# Mutating a nanobody against a Pseudomonas DUF4087 protein

The target was a DUF4087 domain-containing protein from Pseudomonas, possibly a single domain of it.

Target sequence: MRLFRISGSVALLTVSLTSLANAAQPAEERLCGWYENSAPRVINLIDHEGSWKIATADGYNAPGQKPVFRSSQWIRTNGDYGYGCACVSGELDEQTHTVNAITTATARTLSACRADTTLREPSMLKGKNVVGAIVM

Starting nanobody, numbered sequentially along the chain: EVQLQESGGGLVQAGGSLRLSCAASGSISSYDSMGWYRQAPGKQREVVAVISSGGSTYYVDSVKGRFTISRDNAKNTVYLQMNSLKPEDTAVYYCNVQTLQPFVPTEWGKGTLVTVSS

Structure prediction before any mutation:
Amino acid sequence: MRLFRISGSVALLTVSLTSLANAAQPAEERLCGWYENSAPRVINLIDHEGSWKIATADGYNAPGQKPVFRSSQWIRTNGDYGYGCACVSGELDEQTHTVNAITTATARTLSACRADTTLREPSMLKGKNVVGAIVM
Amino acid sequence: EVQLQESGGGLVQAGGSLRLSCAASGSISSYDSMGWYRQAPGKQREVVAVISSGGSTYYVDSVKGRFTISRDNAKNTVYLQMNSLKPEDTAVYYCNVQTLQPFVPTEWGKGTLVTVSS
Repeated sequence: MRLFRISGSVALLTVSLTSLANAAQPAEERLCGWYENSAPRVINLIDHEGSWKIATADGYNAPGQKPVFRSSQWIRTNGDYGYGCACVSGELDEQTHTVNAITTATARTLSACRADTTLREPSMLKGKNVVGAIVM
Repeated sequence: EVQLQESGGGLVQAGGSLRLSCAASGSISSYDSMGWYRQAPGKQREVVAVISSGGSTYYVDSVKGRFTISRDNAKNTVYLQMNSLKPEDTAVYYCNVQTLQPFVPTEWGKGTLVTVSS
């Protein structure tokens, strides 16, 4: 009774698992959450699973149109750096938590992300010394 | 402001090749991505290929292996080499430029028509 079904299924499962990672999923996926530009050329999309890299200081920059925000859709934390609410669609790399490409992007109201209790709004409090239990 | 000048569209037979060019001028020092999009009659505009300032590329699956995007940063020009053209590639092709800055709108070209006859 393992002879027919188990043998055939095991062979198929093995091949499927090895090729499934990212290569078998070229289709668009959509991420929604906090789009944070925290430093020059450092951009992440922060959803319920965590942080997805869009651009990094070492020169990575996901190809594709990034969302464009109105001033009411953006919280400034340092000059023009800050964060807003957005959705991006494109190709994702789950292993590296990286956005490999953006095919579409939409800026959204801040309330869209604030209404989602699974999201953690980025901190505006950076750059202060945090030593031991004393903050400030 | 940025101005985009597209060229290279036209009529070509299936299996043929065409090279599109798009020169950007104006306030271009902050650009990170340049791209090609297309719109066929009755369809929404879709991404074709995008290239970042660091050279990372993206292609829609239907053009992979046939189209090549490249850029000349000294000339602020993006190119699309289109080989093995098919009738379904018939569309108006638009270029754009994008920045990492959150408030700068995407700038679009006026488009160039590519017609692929069978």

All structures here were predicted, and every binding outcome was computed from them rather than measured.

## Candidate 1: S52T

With S52T engineered into the nanobody, the target was predicted to find it a tighter partner. Ser52, in CDR2, had only grazed the target's Asn61, and Thr52 made no lasting contact at all. The binder's Thr106 also lost its hydrogen bond to the target's Gln65, so the contacts did not explain the gain. This candidate became the reference, the design against which the next mutations were judged.

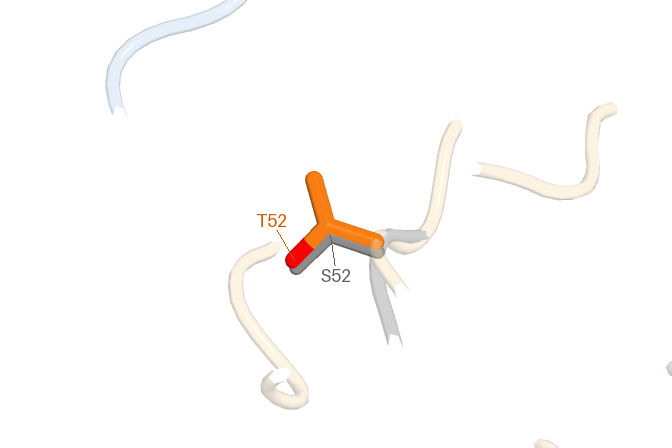
S52T with the old binder laid onto the new pose, the old side chain gray and the new one orange; target residues, blue in these close-ups, are too distant to be drawn here. Here and below, any dashes link polar atoms that lie close in one sampled model; the text counts only contacts that most of the models share.

## Candidate 2: L100Y

In modelled binding, the L100Y variant was impaired. Leu100, in CDR3, had rested against the target's Arg41, Ile43 and Ala55, and with tyrosine the complex could not be placed reliably. Isoleucine, alanine and the stem of an arginine offer a greasy surface, which may have been a poor home for a ring tipped with a hydroxyl. The reference stood.

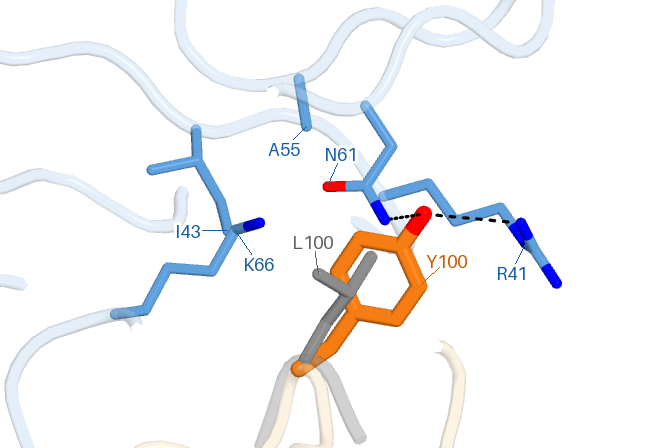
L100Y beside the target's Arg41, Ile43, Ala55, Asn61 and Lys66.

## Candidate 3: D32S, S33L and P102I

Together, D32S, S33L and P102I were expected to weaken binding severely. In CDR1, Asp32 had formed a salt bridge with the target's Arg41 and a hydrogen bond to its Asn61, which Ser33 also brushed. In CDR3, Pro102 had lain against the target's Trp74 and made a backbone-to-backbone hydrogen bond with its Phe69. No credible complex emerged. Losing the charge, adding bulk or freeing the loop could each have been responsible, and all three mutations were dropped.

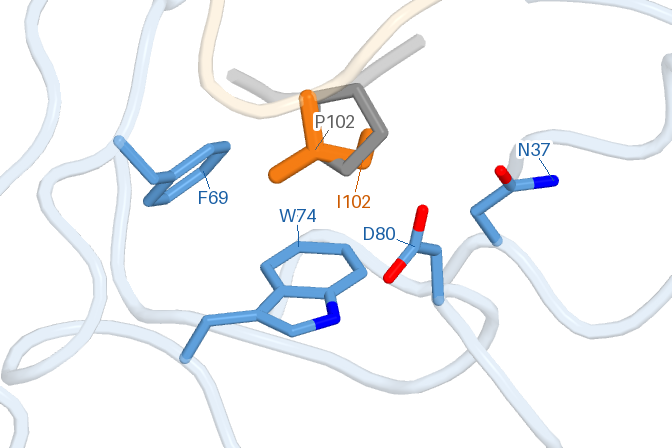
P102I with the target's Asn37, Phe69, Trp74 and Asp80.

## Candidate 4: S33R

S33R made the nanobody a far looser partner in the prediction. The small CDR1 serine had just reached the target's Asn61, whereas the arginine variant found no dependable docking arrangement. There may have been little room for a long side chain, and a positive charge would plausibly be unwelcome near the target's Arg41 and Lys66. Ser33 stayed.

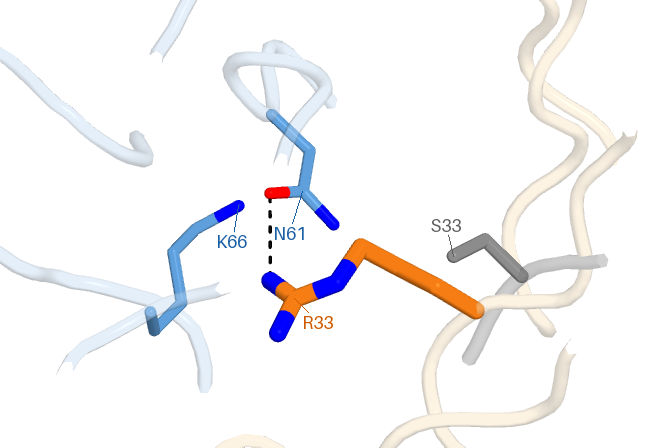
S33R near the target's Asn61 and Lys66.

## Candidate 5: L100F and F103E

Predicted binding of the L100F and F103E variant was essentially unchanged, though both CDR3 contacts were remodelled. Phe100 kept the leucine's hold on the target's Arg41, Ile43 and Ala55 and extended to Asn61. Phe103 had lain among the target's Phe69, Arg70, Trp74 and Arg76; Glu103 instead hydrogen-bonded to Ser71, including its backbone, and formed a salt bridge with Arg76.

Elsewhere, the binder's Val47, Gln98 and Pro102 gained contacts, while its Asp32 lost the bond to the target's Asn61. Polar interactions may have compensated for the lost aromatic packing, but the two mutations could also have offset each other. Neither was kept.

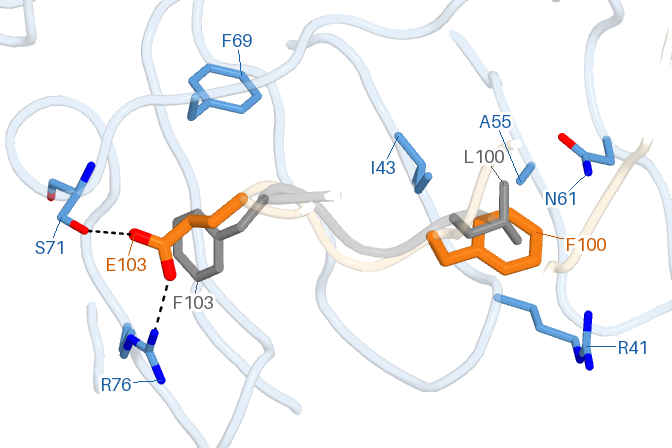
L100F and F103E with the target's Arg41, Ile43, Ala55, Phe69, Ser71 and Arg76.

## Candidate 6: Y58D

Y58D was expected to weaken binding sharply. Tyr58, in CDR2, had leaned on the target's Pro63, and the aspartate variant gave no trustworthy model of the complex. A carboxylate is a poor match for a nonpolar proline ring, and the target's nearby Glu91 may have repelled it as well. The reference was retained.

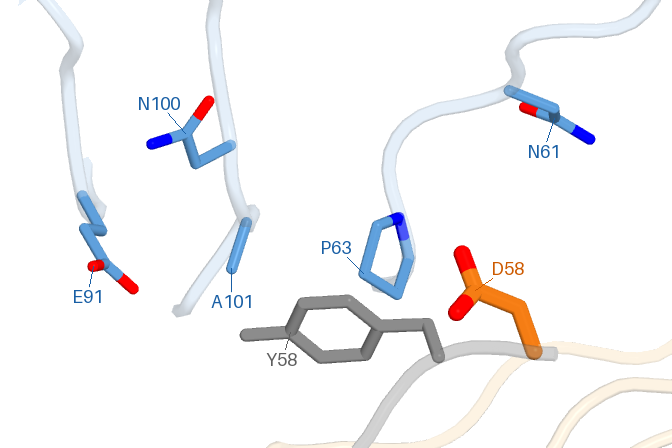
Y58D with the target's Asn61, Pro63, Glu91 and Ala101.

## Candidate 7: D32Q and V50W

Given D32Q and V50W, the nanobody was modelled as a much looser partner. Asp32 in CDR1 had bonded to the target's Arg41 and Asn61, and Val50 in CDR2 had sat against its Pro63. The variant could not be docked with confidence. Glutamine cannot form a salt bridge, and tryptophan may have been too large for the valine's place, but the two effects could not be separated. Both mutations were discarded.

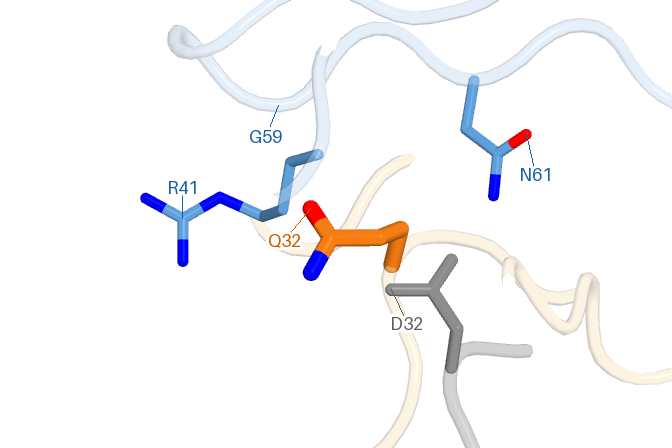
D32Q with the target's Arg41, Gly59 and Asn61.

## Candidate 8: Y58P

For Y58P, computed binding was about the same as for the reference. Proline took over the tyrosine's contact with the target's Pro63. The binder's Ser53 gained a hydrogen bond to the target's Arg41 and its Phe103 reached Ser71, while its Asp32 and Thr106 let go of Asn61 and Gln65, respectively. This CDR2 position apparently did not need an aromatic ring, which suggested that charge had been the trouble with aspartate. The mutation was not adopted.

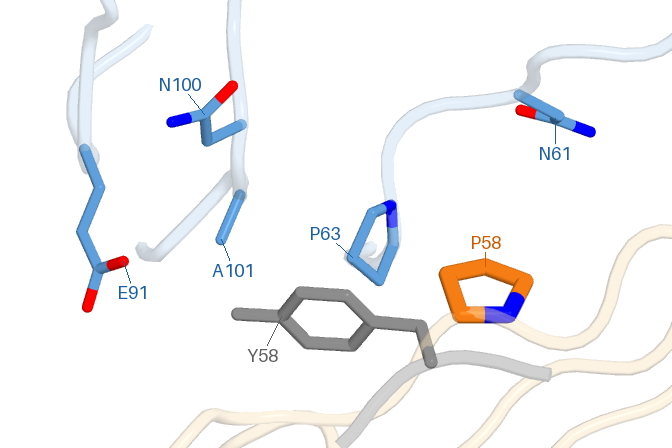
Y58P with the target's Asn61, Pro63, Glu91 and Ala101.

## Candidate 9: P102L

P102L was expected to weaken binding drastically. Pro102 had touched the target's Trp74 and hydrogen-bonded to the backbone of its Phe69, and with leucine no convincing binding mode remained. Proline makes such a bond through its carbonyl, which leucine also has. The likelier loss was therefore the compact, rigid ring, which may have shaped CDR3 to present that carbonyl. Pro102 was kept.

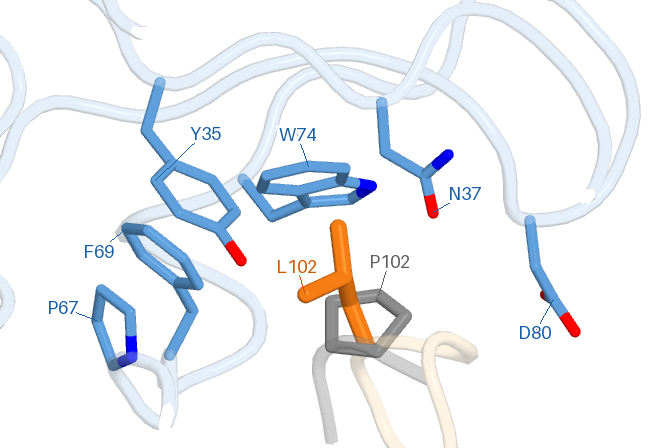
P102L among the target's Tyr35, Asn37, Pro67, Phe69, Trp74 and Asp80.

## Candidate 10: S30G and Q101N

With S30G and Q101N built in, the target was predicted to gain a tighter partner. Position 30, in CDR1, made no persistent contact before or after. In CDR3, Gln101 had made none either, while the shorter Asn101 just reached the target's Asp80. The binder's Pro102 now also nestled against the target's Phe69, although its Asp32 lost the bond to Asn61. CDR3 may have seated better, but neither mutation could be credited alone. Both passed into the new reference.

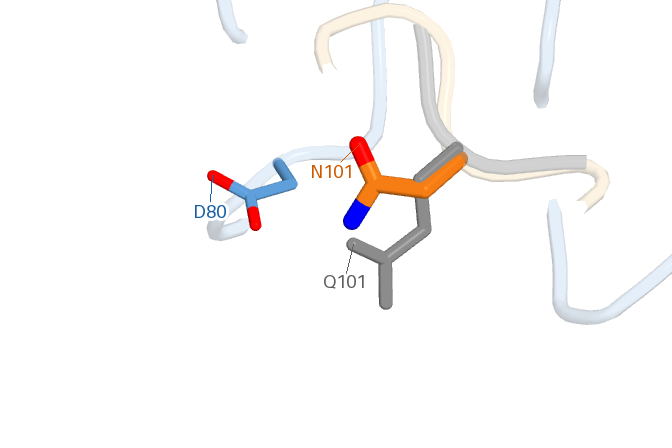
Q101N beside the target's Asp80.

## Candidate 11: V50Q, Y58T and P105A

Modelled binding improved in the variant carrying V50Q, Y58T and P105A. In CDR2, Gln50 preserved the valine's contact with the target's Pro63 and added a hydrogen bond to the backbone of Asn61, something valine's side chain cannot do. Thr58 still met Pro63 but gave up the tyrosine's contact with the target's Ala101. In CDR3, Ala105 skimmed the target's Val68 much as the proline had.

The binder's Asp32 also regained its bond to Asn61, its Val47 reached Pro63, and its Gln98 hydrogen-bonded to the target's Lys66. The glutamine's new bond was an attractive explanation, though it was never tested alone. All three mutations were carried forward as the reference.

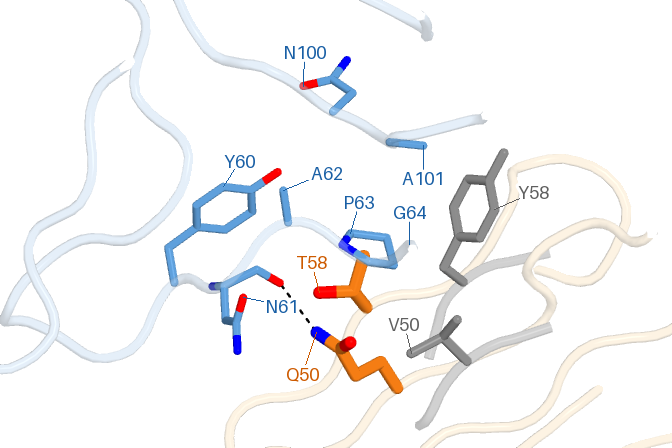
V50Q and Y58T with the target's Asn61, Ala62, Pro63, Gly64 and Ala101.

## Candidate 12: L100Y and F103H

Pairing L100Y with F103H in CDR3 was expected to weaken binding. This time Tyr100 could be placed, touching the target's Arg41 and Ile43 but exchanging the leucine's Lys66 contact for Asn61. His103 stayed against the target's Phe69 and Trp74 and hydrogen-bonded to the Phe69 backbone, while losing Arg70 and Arg76. The binder's Asp32 lost both its salt bridge to Arg41 and its bond to Asn61. Since L100Y had already fared poorly alone, the histidine was not necessarily at fault. The reference was unchanged.

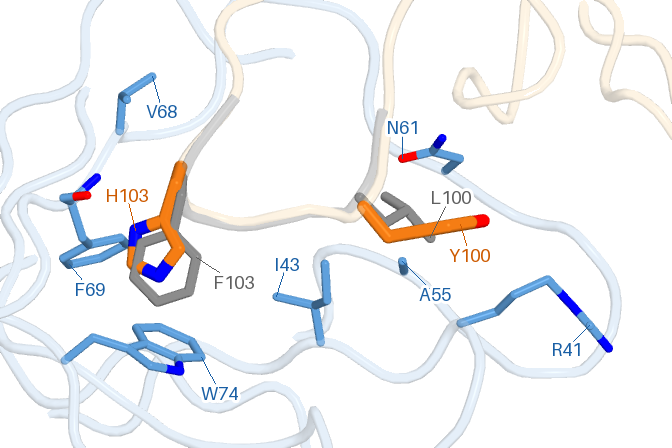
L100Y and F103H with the target's Arg41, Ile43, Asn61, Phe69 and Trp74.

## Candidate 13: T52I, F103Y and A105L

T52I, F103Y and A105L together yielded a looser predicted partner. In CDR2, Ile52 pressed on the target's Asn61, where threonine had only brushed Gly59 and Asn61. In CDR3, Tyr103 retained the target's Arg70, Trp74 and Arg76, hydrogen-bonded to Arg76 and traded Phe69 for Ser71. Leu105 lost the alanine's faint contact with the target's Val68.

The binder's Tyr37, Val47 and Asn96 gained contacts around the target's Gly64 and Gln65. However, the binder's Asp32 and Gln98 lost hydrogen bonds to Asn61 and Lys66, and its Pro102 lost the backbone bond to Phe69. Slippage of CDR3 away from Phe69 may have outweighed the gains. None of these mutations was kept.

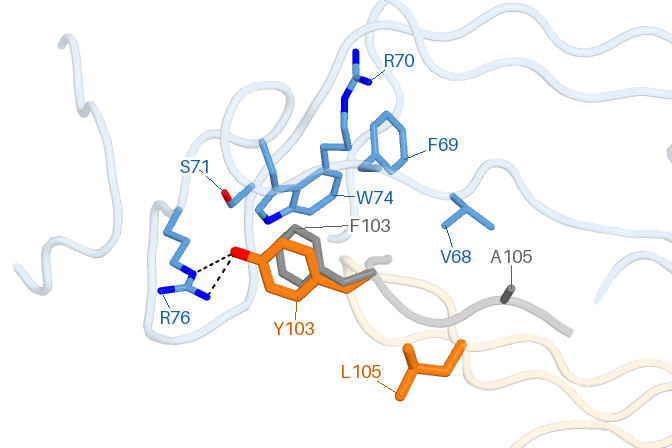
F103Y and A105L with the target's Val68, Phe69, Arg70, Ser71, Trp74 and Arg76.

## Candidate 14: Q50V, L100A and P102I

Computed binding was badly impaired in the Q50V, L100A and P102I variant, and no reliable complex was found. Valine removed the CDR2 side chain's bond to the target's Asn61 backbone. In CDR3, alanine was probably too short to cover the target's Arg41, Ile43 and Lys66 as leucine had, and isoleucine replaced the proline seated against Phe69 and Trp74. The result matched the earlier replacements of Pro102, though blame could not be apportioned. The reference held.

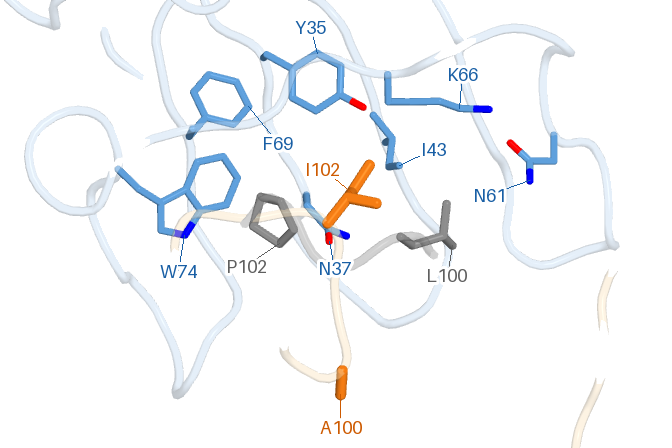
L100A and P102I with the target's Tyr35, Asn37, Ile43, Lys66, Phe69 and Trp74.

## Candidate 15: F103L

F103L was expected to improve binding greatly. Leu103 kept the phenylalanine's contacts with the target's Phe69 and Trp74, released Arg70 and Arg76, and reached Asp80. In the binder's framework, Tyr37 gained a hydrogen bond to the backbone of the target's Gln65, and Val47 met Gly64. The binder's Gln98 switched its bond from the side chain of the target's Lys66 to the backbone, while its Asp32 lost the bond to Asn61.

A smaller, branched hydrophobe may have fitted the two aromatic rings better, letting the rest of the nanobody settle against the target. Here the gain belonged to a single mutation, and this candidate became the reference.

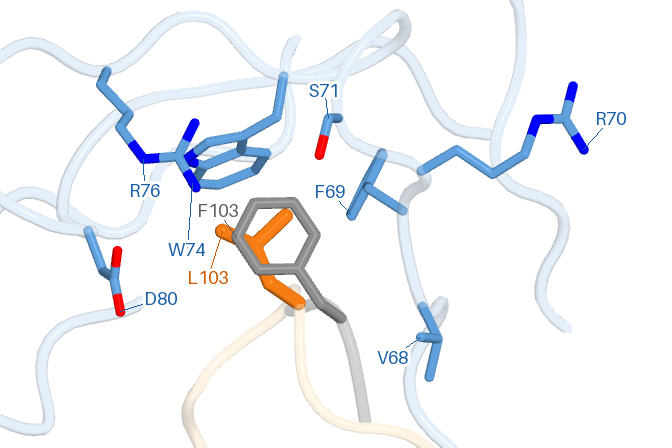
F103L with the target's Phe69, Arg70, Trp74, Arg76 and Asp80.

## Candidate 16: L100K

With L100K introduced, the target was predicted to find the nanobody a far looser partner. Leu100 in CDR3 had been cradled by the target's Arg41, Ile43, Ala55 and Lys66, and the lysine variant could not be positioned with any certainty. It would have put a positive charge on a hydrophobic patch flanked by basic residues, probably incurring both repulsion and a cost for shedding water. Leu100 remained.

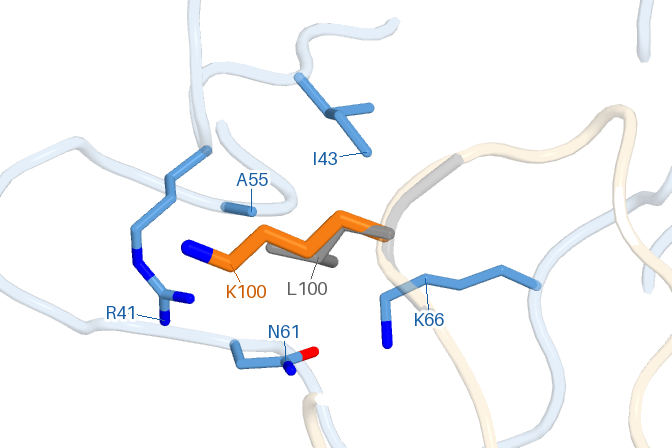
L100K, laid onto the earlier design's pose, with the target's Arg41, Ile43, Ala55, Asn61 and Lys66.

## Candidate 17: D32E

In predicted binding, the D32E variant was impaired. Glu32 preserved the CDR1 salt bridge with the target's Arg41, but the binder's Leu100 lost touch with the target's Ala55. The extra methylene may have shifted the neighboring packing, suggesting that length mattered here as well as charge. Asp32 was retained.

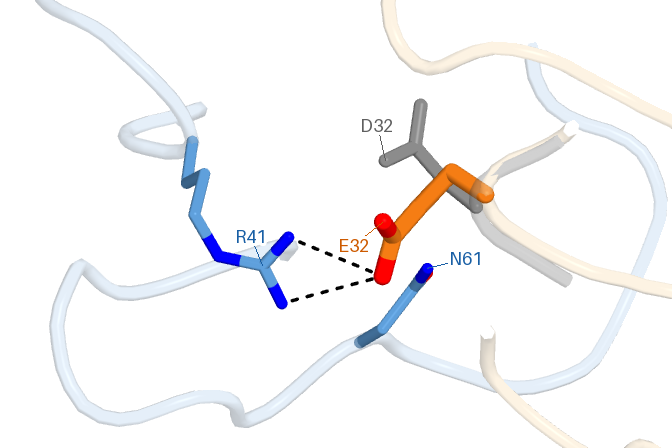
D32E with the target's Arg41 and Asn61.

## The design carrying S30G, V50Q, S52T, Y58T, Q101N, F103L and P105A

The best design overall was candidate 15. It was predicted to bind far better than the starting nanobody, with a confidently modelled interface.

Its sequence: EVQLQESGGGLVQAGGSLRLSCAASGSISGYDSMGWYRQAPGKQREVVAQITSGGSTTYVDSVKGRFTISRDNAKNTVYLQMNSLKPEDTAVYYCNVQTLNPLVATEWGKGTLVTVSS

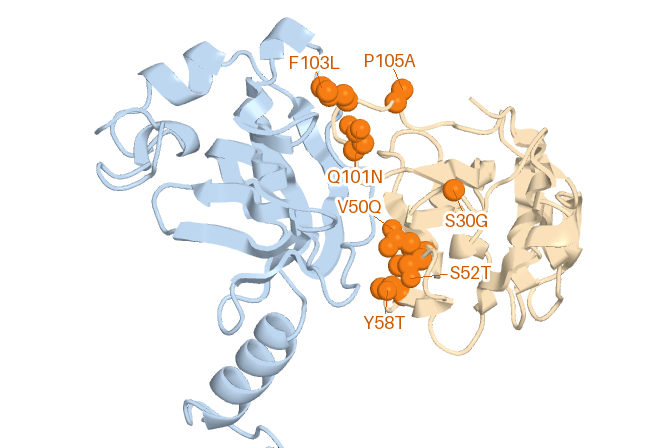
The whole final complex, with the target pale blue, the binder pale orange and the side chains that differ from the start as orange spheres.

## What the predictions favored

The predictions favored a compact, largely hydrophobic CDR3. The binder's Leu100 covered the target's Arg41, Ile43, Ala55 and Lys66. Pro102 sat among the target's Tyr35, Asn37, Phe69 and Trp74 and bonded to the Phe69 backbone. Leucine at 103, against Phe69 and Trp74, was strongly preferred to phenylalanine, and the neighboring Asn101 hydrogen-bonded to the target's Asp80.

The target's loop from Asn61 to Lys66 was best met by neutral side chains offering packing or hydrogen bonds to its backbone. The binder's Tyr37, Gln50 and Gln98 supplied those bonds. Its Val47, Gln50 and Thr58 surrounded the target's Pro63, and its framework Trp108 lay against Gln65. In CDR1, the models preferred the short acid Asp32 opposite the target's Arg41.

The changes to avoid, on these predictions, were a positive charge at binder position 33 or 100, tyrosine at 100, aspartate at 58 and a longer acid at 32. Every candidate that replaced Pro102 also fared much worse, so the models favored leaving that proline in place.